Designing a minibinder for a Eubacterium MqsA family antitoxin

The surface this binder covers runs from the exposed edge of a beta strand, past some neighboring loops, onto a pair of helical segments. It belongs to a Eubacterium MqsA family protein, the antitoxin of a type II toxin-antitoxin system. The 88-residue minibinder lays its first strand along that edge and rests its first helix nearby. All structures and outcomes here are computed, not measured at the bench.

The target sequence: MNGSNLIRKIQMECPLCDKVHEIEERTRIAKIIIKGEEINYVETYYLCPDSDENENEFVSGKMENVNLLNARNAYRKSHDLLTSDQIVAIREMYGLSQVDLARLLGWGEATISRYESKAIQDEAYDNMLRIIRENPKAALELLQKNTIIQ

The starting binder: RRRRRRRRRGGDRRLIKYLLLLLNDEHGVDFDDDNIFIRNFVDDSMWFIVDGEDLDIDEFLEAVARRVEAKGIDFEEVLRRAEALAAQ

Computed backbone of the complex, before any changes:
């Protein structure tokens, strides 16, 4: 990928101009070091065409959180770890909340939530999630053991 | 009001990225608030817009410090590690 790519133009309140006008949503390749390794990832940002070219880019806090999740997912892909979307898909396969899946696996209550949005799972946690994905009978047995009220 | 810190901090954008990454990964803290915007300059300096107010990086870091230290997080330790990562 060769620099910035226009994704769409949107009408929004511009925090640089304090008025509603057309803003460009754009992507580019960014770099960050994760666990000692340089990772290339796609970051999204806004560009205000009404501002000076030296100061016309911005992101929201929410957008930057998504950018960092993209960086974590780029690391995951290069290390054959489940991405955040894949972890969500495993949980949804069983109709479980984040807390309930964490409890099923004997993990801290926030563990699944963190892997879906904030942190990269280590290999042991990744292996367990893959086992649950590939062995639904084992998952159902754990559910039955942990939910006595069947 | 503007209080520009003229010191080199190894690239403001890189520092903020690592700070957010470390706060996310280690402490579950994020800035998933649409009231916060980060404005990027070509000279790698940054301004922050929080609830419509312009903050320089030092003012922003102070605001972050107050927020996370109320939760028992050692902000200076996290910041030092973010600075080391940004300097790579």
């Amino acid at each position: 990928m060769n620099g910035s790519n226009l994704i769409r133009k949107i009408q929004m309140e511009c925090p640089l101009c304090d008025k509603v006008h057309e803003i460009e949503e754009r992507t580019r390749i960014a770099k960050i070091i994760i666990k000692g390794e340089e990772i290339n990832y796609v970051e999204t940002y806004y560009l205000c065409p009404d501002s000076d070219e030296n100061e016309n880019e911005f992101v929201s806090g929410k957008m930057e959180n998504v950018n960092l999740l993209n960086a974590r997912n780029a690391y995951r892909k290069s290390h054959d770890l489940l991405t955040s979307d894949q972890i969500v898909a495993i949980r949804e396969m069983y109709g479980l909340s984040q807390v309930d899946l964490a409890r099923l696996l004997g993990w801290g209550e926030a563990t699944i939530s963190r892997y879906e949005s904030k942190a990269i799972q280590d290999e042991a946690y990744d292996n367990m999630l893959r086992i649950i994905r590939e062995n639904p009978k084992a998952a159902l047995e754990l559910l039955q053991k942990n939910t006595i009220i069947q | 009001r503007r209080r520009r810190r003229r010191r080199r901090r190894g690239g403001d954008r890189r520092l903020i990225k690592y700070l957010l990454l470390l706060l996310n990964d280690e402490h579950g803290v994020d800035f998933d608030d649409d009231n916060i915007f980060i404005r990027n300059f070509v000279d790698d300096s940054m301004w922050f817009i929080v609830d419509g107010e312009d903050l320089d990086i030092d003012e922003f870091l102070e605001a972050v410090a107050r927020r996370v230290e109320a939760k028992g997080i050692d902000f200076e330790e996290v910041l030092r590690r973010a600075e080391a990562l940004a300097a790579q």

Each trial edits the incumbent, meaning the best design so far, and is compared with it.

Trial 1 installs p.Phe37Trp and p.Asn40Ile in the binder's first strand, and the result is predicted to be a superior binder. Phe37 lies against the target's Pro15, Phe58 and Ser60; the larger tryptophan keeps these and reaches Met12, Tyr46 and Val59. Binder Ile40 preserves a backbone hydrogen bond to target Glu57 and adds packing against Glu57 and Val59. Both edits plausibly bury more nonpolar surface, and both carry forward.

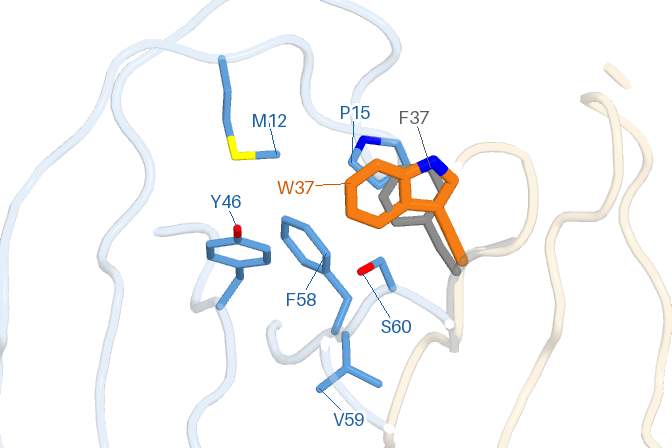
The p.Phe37Trp edit, with the old side chain in gray, the new one in orange, and target Met12, Pro15, Tyr46 and Phe58 among the residues in blue. Only one of the repeated predictions is pictured each time, with dashes for its possible hydrogen bonds; the text follows the consensus of the predictions, so the two can differ.

Trial 2 pairs p.Tyr18Asn with p.Asn24Tyr in the first helix. Next to the incumbent, this variant is expected to bind worse. Binder Tyr18 covers target Ile32 and Ile33 and hydrogen-bonds to the Ile33 backbone, whereas the short asparagine hardly reaches them. Binder Tyr24 gains packing and shifts a hydrogen bond from target Arg72 to Asn65. Uncovering the isoleucines is a likely cost, though either edit could contribute.

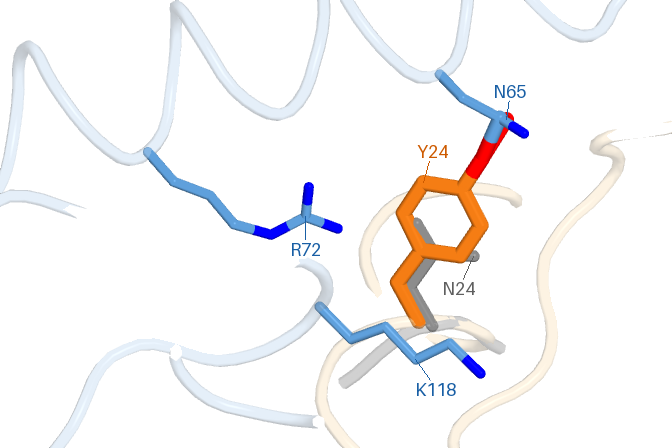
The p.Asn24Tyr edit beside target Asn65, Arg72 and Lys118.

Under trial 3's p.Arg1Val, p.Asn24Tyr, p.Phe31Lys and p.Asp32Trp, predicted affinity drops steeply. Binder residue 24 loses target Arg72 and Lys118 and rests only on Asn65. In the following loop, residue 31 gives up its glancing contacts and residue 32 leaves target Lys62. Position 1 has no lasting contact either way, so the trouble seems to lie around the helix end and loop.

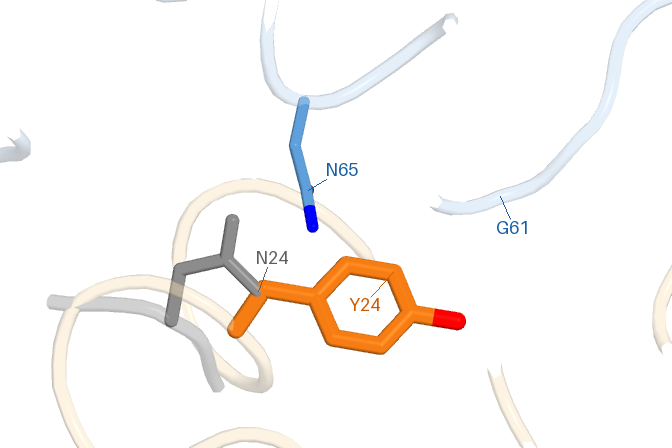
The p.Asn24Tyr edit near target Gly61 and Asn65, with the old binder laid onto the new pose.

Trial 4 brings p.Asp25Phe and p.Phe31Leu, and the computed verdict is strongly destabilizing for binding. In the binder's helix, Phe25 trades a salt bridge with target Arg72 for packing against Ala119 and Ile120, while in the loop Leu31 settles on target Gly61. Binder Asn24 also loses its hydrogen bond to that arginine. Stripping a charged group of both partners may cost more than the new packing returns.

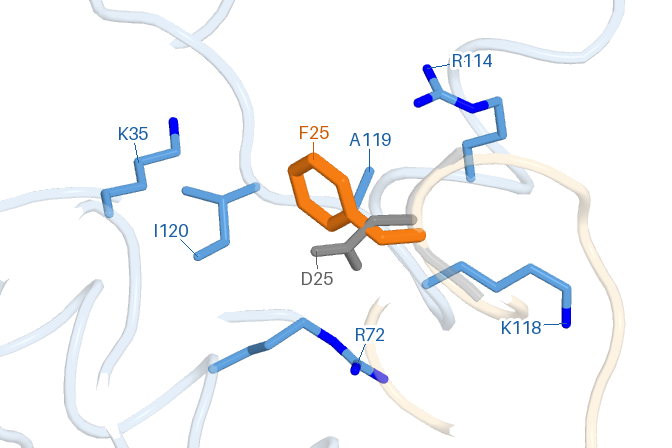
The p.Asp25Phe edit among target Arg72, Arg114, Ala119 and Ile120.

With p.Arg39Leu and p.Val42Lys in place, trial 5 is modelled as a better binder. On the binder's strand, Arg39 touches target Leu16 and forms a salt bridge with Glu55. Leucine gives up the bridge and nestles against target Pro15, Leu16 and Phe58, a greasy patch that probably suits it better. Just past the strand, binder residue 42 moves its backbone hydrogen bond from target Asn54 to Asn56. The two edits join the incumbent together.

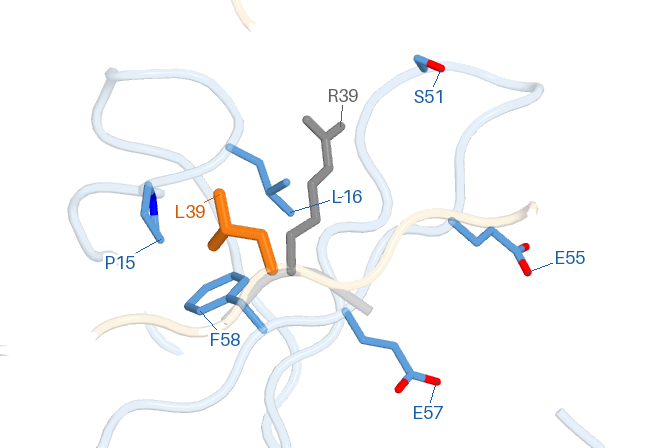
The p.Arg39Leu edit with target Pro15, Leu16, Glu55 and Phe58.

Trial 6 combines p.Leu21Tyr and p.Asp25Gln, and is predicted to bind far worse than the incumbent. Leu21, on the binder's helix, sits against target Ile32 and Leu68; tyrosine leaves both for Ile34. Binder Gln25 only grazes the target here, without the aspartate's links to target Arg72 and Arg114. The long tyrosine may keep the helix from seating, but this trial cannot separate the edits.

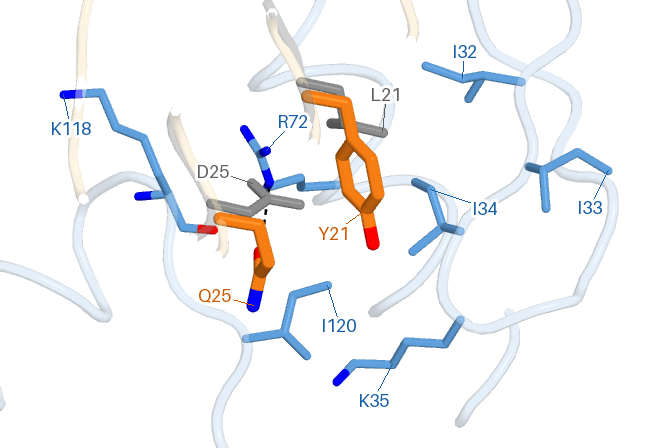
The p.Leu21Tyr and p.Asp25Gln edits near target Ile32, Ile34, Arg72 and Lys118.

Trial 7 makes four edits, p.Asn24Gln, p.Asp25Gln, p.Asp34Val and p.Glu62Ala, and computed affinity goes up. Binder Gln24, one carbon longer than asparagine, hydrogen-bonds to target Asn65 as well as Arg72. Binder Gln25 gives up the salt bridge to target Arg72, but gains hydrogen bonds to the backbone of Lys118 and Ile120 and leans on Ala119. Binder positions 34 and 62 make no stable contact before or after, so the richer polar network is the likeliest explanation. All four edits carry forward, and Gln25's showing here casts more suspicion on the tyrosine in trial 6.

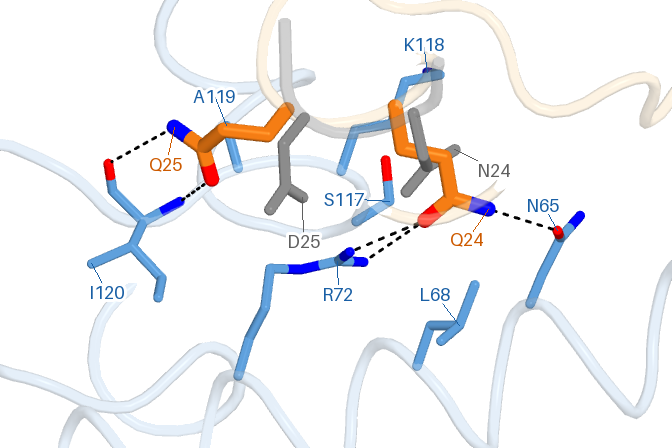
The p.Asp25Gln and p.Asn24Gln edits with target Asn65, Arg72, Lys118, Ala119 and Ile120.

For trial 8, the edits are p.Arg13His, p.Tyr18Phe, p.Leu21Ile and p.Lys42Pro, and the predicted effect on binding is destabilizing. Binder Phe18 lacks the hydroxyl that bonds to the target's Ile33 backbone, and Ile21 keeps target Leu68 but loses Ile32. Binder His13 replaces a salt bridge to target Glu57 with a hydrogen bond to Glu64, while Pro42 drops the backbone bond to target Asn56. Several small losses may be adding up.

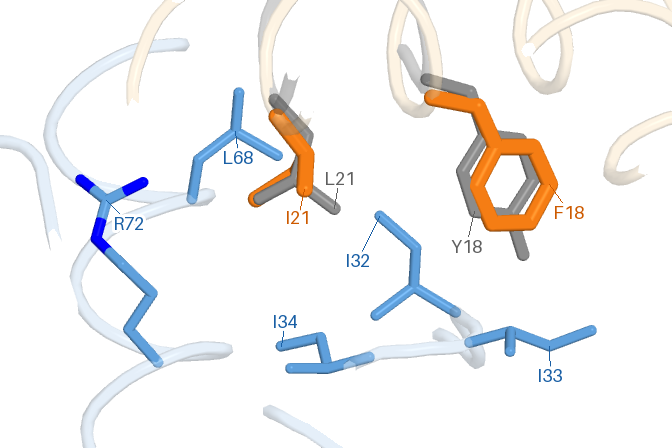
The p.Leu21Ile and p.Tyr18Phe edits beside target Ile32, Ile33 and Leu68.

Trial 9 installs p.Asp30Tyr and p.Leu39Glu, giving what is expected to be an inferior binder. Binder Glu39 loses target Pro15 and Phe58 and puts a negative charge near Glu55, probably a poor match for a nonpolar patch with an acidic rim. In the binder's loop, Tyr30 adds packing against target Asn65 and Ser117 but forfeits the salt bridge to Lys118.

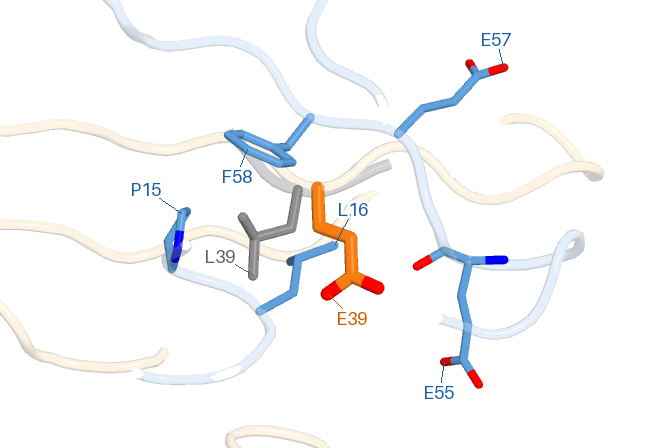
The p.Leu39Glu edit with target Pro15, Leu16, Glu55 and Phe58.

Trial 10 carries p.Arg1Leu, p.Leu20Ala, p.Leu39Met and p.Ile49Met, and in the model it binds worse than the incumbent. Both methionines keep their predecessors' partners: target Pro15, Leu16 and Phe58 for residue 39, and Pro15 for residue 49. Binder Leu1 cannot keep the salt bridge to target Asp18, and Ala20 trims an already faint contact. These modest changes do not single out a cause.

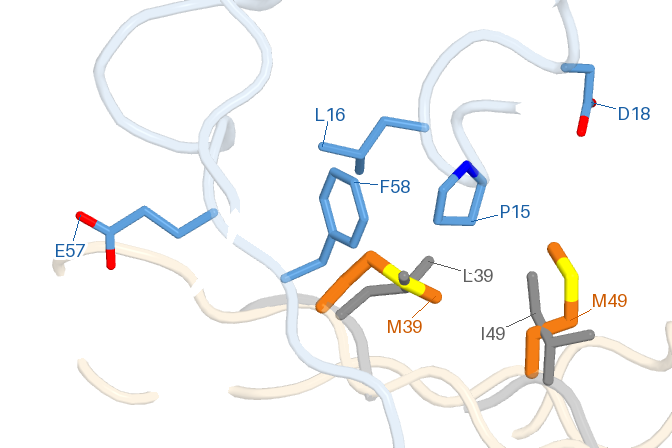
The p.Leu39Met and p.Ile49Met edits near target Pro15, Leu16, Asp18 and Phe58.

Under p.Gln24Ser, p.Gln25Asp, p.Ile40Asp and p.Phe41Glu in trial 11, predicted affinity goes down. Binder Ser24 holds target Arg72 and finds the Lys118 backbone but loses Asn65, and Asp25 retains only its backbone bond to target Arg114. On the binder's strand, Asp40 and Glu41 land beside target Glu57 and Glu55, respectively. Charge repulsion and a thinner hydrogen-bond network could both be at work.

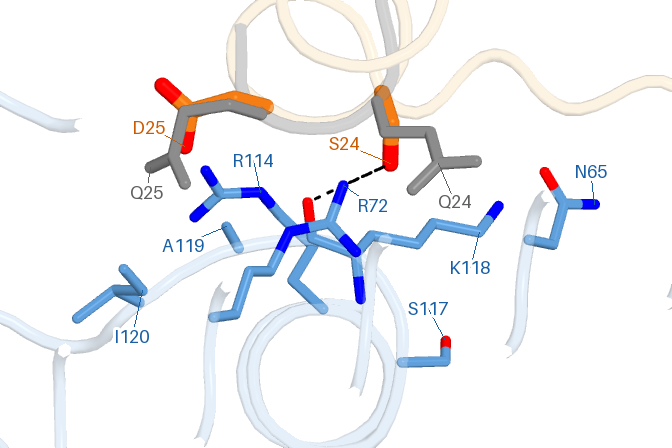
The p.Gln25Asp and p.Gln24Ser edits among target Asn65, Arg72, Arg114 and Lys118.

Trial 12 changes the first helix with p.Arg13Met and p.Lys17Gly, which are computed to destabilize binding. Binder Lys17 uses its whole length, lying against target Ile32, hydrogen-bonding to Tyr41 and pairing with Glu43 and Glu64. Glycine does none of this and tends to loosen helices. Binder Met13 escapes the like charge of target Arg28 but loses the salt bridge to Glu57. This acidic area appears to favor positive partners.

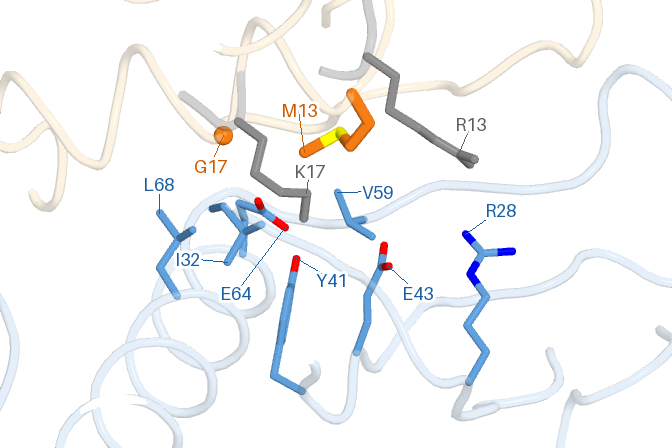
The p.Lys17Gly and p.Arg13Met edits with target Arg28, Ile32, Tyr41, Glu43 and Glu64.

With p.Lys17Gln and p.Leu39Ala, trial 13 is predicted to be a weaker binder. Binder Gln17 keeps the hydrogen bond to target Tyr41 but, being neutral, forms neither salt bridge. Binder Ala39 is too short to do more than brush the patch that leucine covers. Lost charge pairing and lost burial are both plausible causes.

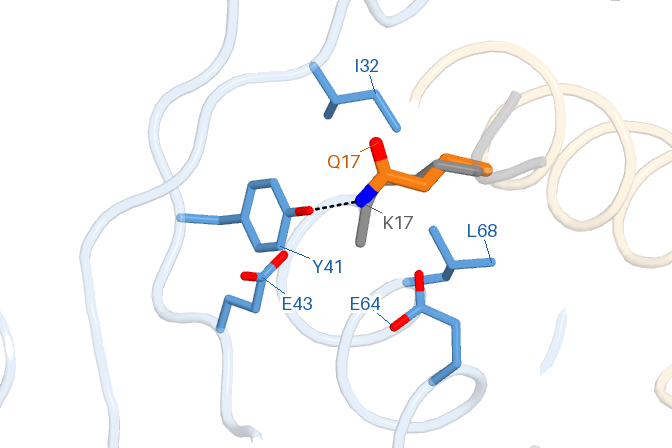
The p.Lys17Gln edit beside target Tyr41, Glu43 and Glu64.

Trial 14 introduces p.Leu21His and p.Asp30Ser. The variant is expected to bind about as well as the incumbent, which stays in place. Binder His21 keeps target Ile32, exchanges Leu68 for Ile34 and hydrogen-bonds to Arg72. Binder Ser30 keeps its backbone bond to target Asn65 but lets go of Lys118. A gain may offset a loss, or both edits may matter little.

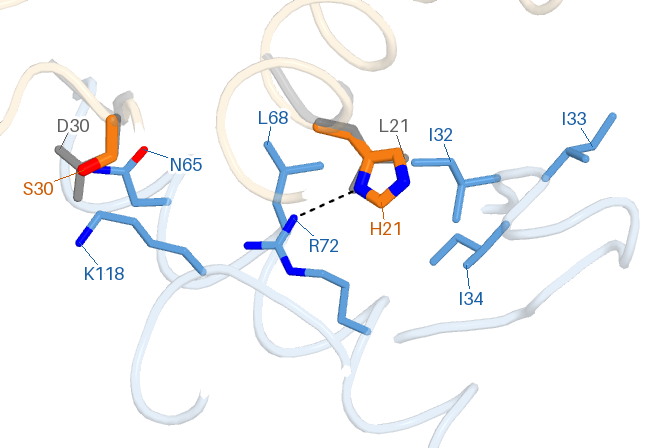
The p.Leu21His and p.Asp30Ser edits with target Ile32, Ile34, Asn65, Arg72 and Lys118.

Trial 15 applies p.Arg4Phe, p.Trp37Ala, p.Phe41Trp and p.Lys42Val, and modelled affinity falls sharply. Binder Ala37 vacates the tryptophan's broad site around target Met12, Pro15, Tyr46 and Phe58. The strand also seems to slip, with binder Leu39 now pairing with the backbone of target Val59, and Trp41 with that of Glu57. Binder residues 4 and 42 lose their hydrogen bonds to target Pro15 and Asn56. Removing the anchor at 37 is the leading suspect among the four edits.

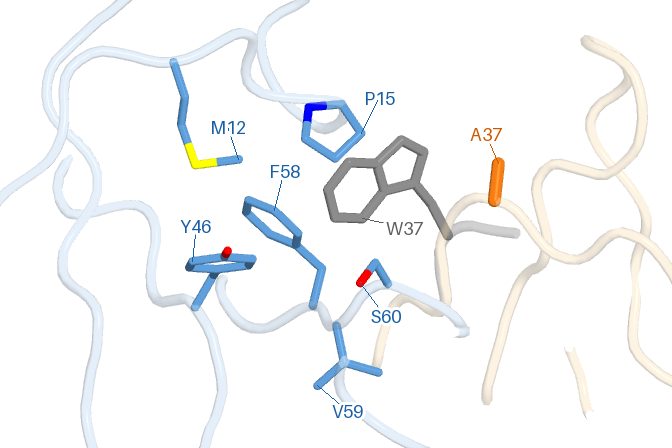
The p.Trp37Ala edit with target Met12, Pro15, Tyr46 and Phe58.

In trial 16 the edits are p.Gln24Phe and p.Ile49Trp, and the predicted verdict is heavily destabilizing for binding. Binder Phe24 lies against target Asn65, Leu68 and Lys118, but its ring cannot replace glutamine's hydrogen bonds to Asn65 and Arg72. On the binder's second strand, Trp49 loses isoleucine's contact with target Pro15. Extra bulk apparently fails to make up for these specific interactions.

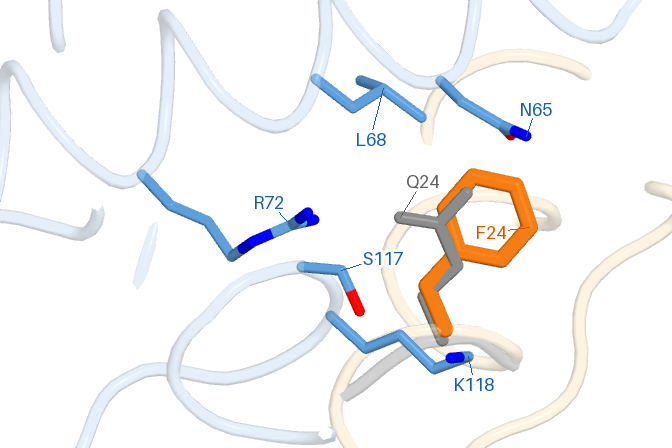
The p.Gln24Phe edit near target Asn65, Leu68, Arg72 and Lys118.

Trial 17 installs p.Arg6Tyr and p.Leu21Tyr, producing a far poorer binder by prediction. Binder position 6 goes from no stable contact to skimming target Glu55. Binder Tyr21 keeps target Leu68 but leaves Ile32 for Lys118, and binder Lys17 loses its bridge to target Glu64. The echo of trial 6 suggests that tyrosine is too large for a site that accepts leucine or histidine.

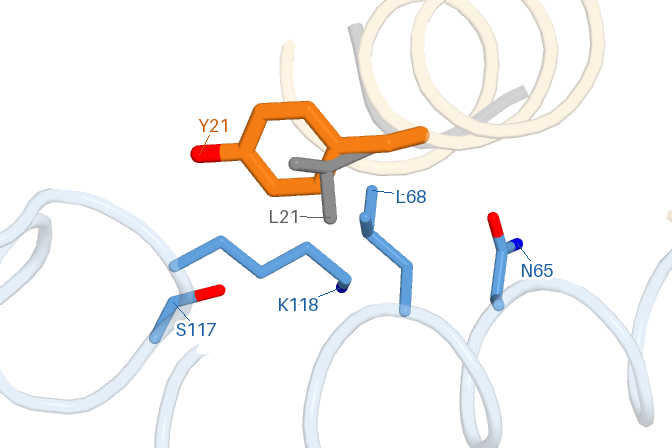
The p.Leu21Tyr edit near target Asn65, Leu68 and Lys118, with the old binder laid onto the new pose.

Trial 18 combines p.Arg1Glu, p.Arg6Glu, p.Ile38Leu and p.Lys42Arg. It is computed to bind about as well as the incumbent and is not adopted. Binder Leu38 keeps the backbone pairing and packing with target Val59 and adds Glu64, while Arg42 moves its backbone bond from target Asn56 to Asn54. Neither new glutamate engages the target, which hints that binder Arg1's salt bridge to target Asp18 is dispensable.

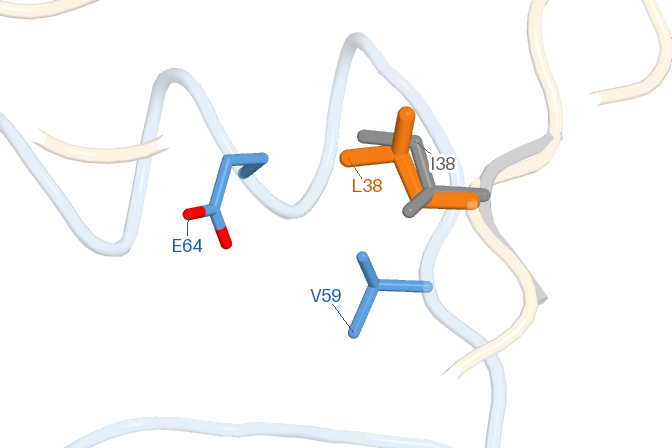
The p.Ile38Leu edit beside target Val59 and Glu64.

The best design overall is the one from trial 7, predicted to bind far better than the start. It carries p.Asn24Gln, p.Asp25Gln, p.Asp34Val, p.Phe37Trp, p.Arg39Leu, p.Asn40Ile, p.Val42Lys and p.Glu62Ala.

Its sequence: RRRRRRRRRGGDRRLIKYLLLLLQQEHGVDFDDVNIWILIFKDDSMWFIVDGEDLDIDEFLAAVARRVEAKGIDFEEVLRRAEALAAQ

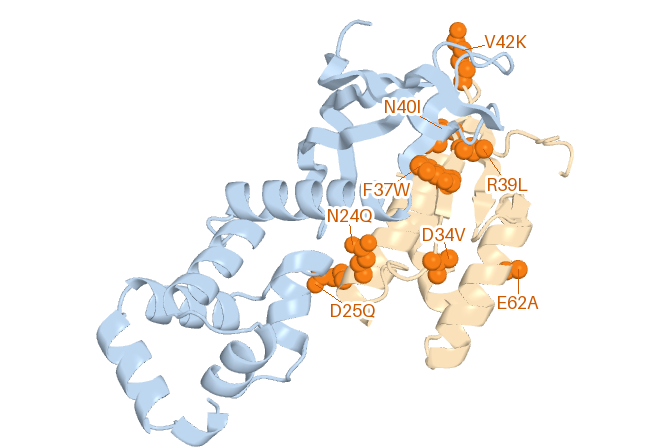
The whole final complex, with the target in pale blue, the binder in pale orange and the side chains that differ from the start as orange spheres.

Since every trial bundles edits, the preferences of single positions are inferences. The predictions favor a binder strand whose residues 36, 38 and 40 pair with the backbone of target Gly61, Val59 and Glu57. On that strand they favor a large aromatic at 37 and leucine at 39, covering the nonpolar surface around target Pro15 and Phe58, with binder Ile49 alongside. Designs with alanine at 37 or 39, or with acids at 39 to 41 near the target's glutamates, fare worse.

Along the binder's helix, the predictions favor positive side chains at 13 and 17, facing target Glu43, Glu57 and Glu64. They favor tyrosine at 18, for both its ring and its hydroxyl, and a medium-sized residue at 21 that keeps hold of target Ile32. At 24 and 25 they favor glutamines, long enough to hydrogen-bond with target Asn65, Arg72 and the backbone around Ile120. The substitutions to avoid on this helix are tyrosine at 21 and aromatic rings at 24 or 25.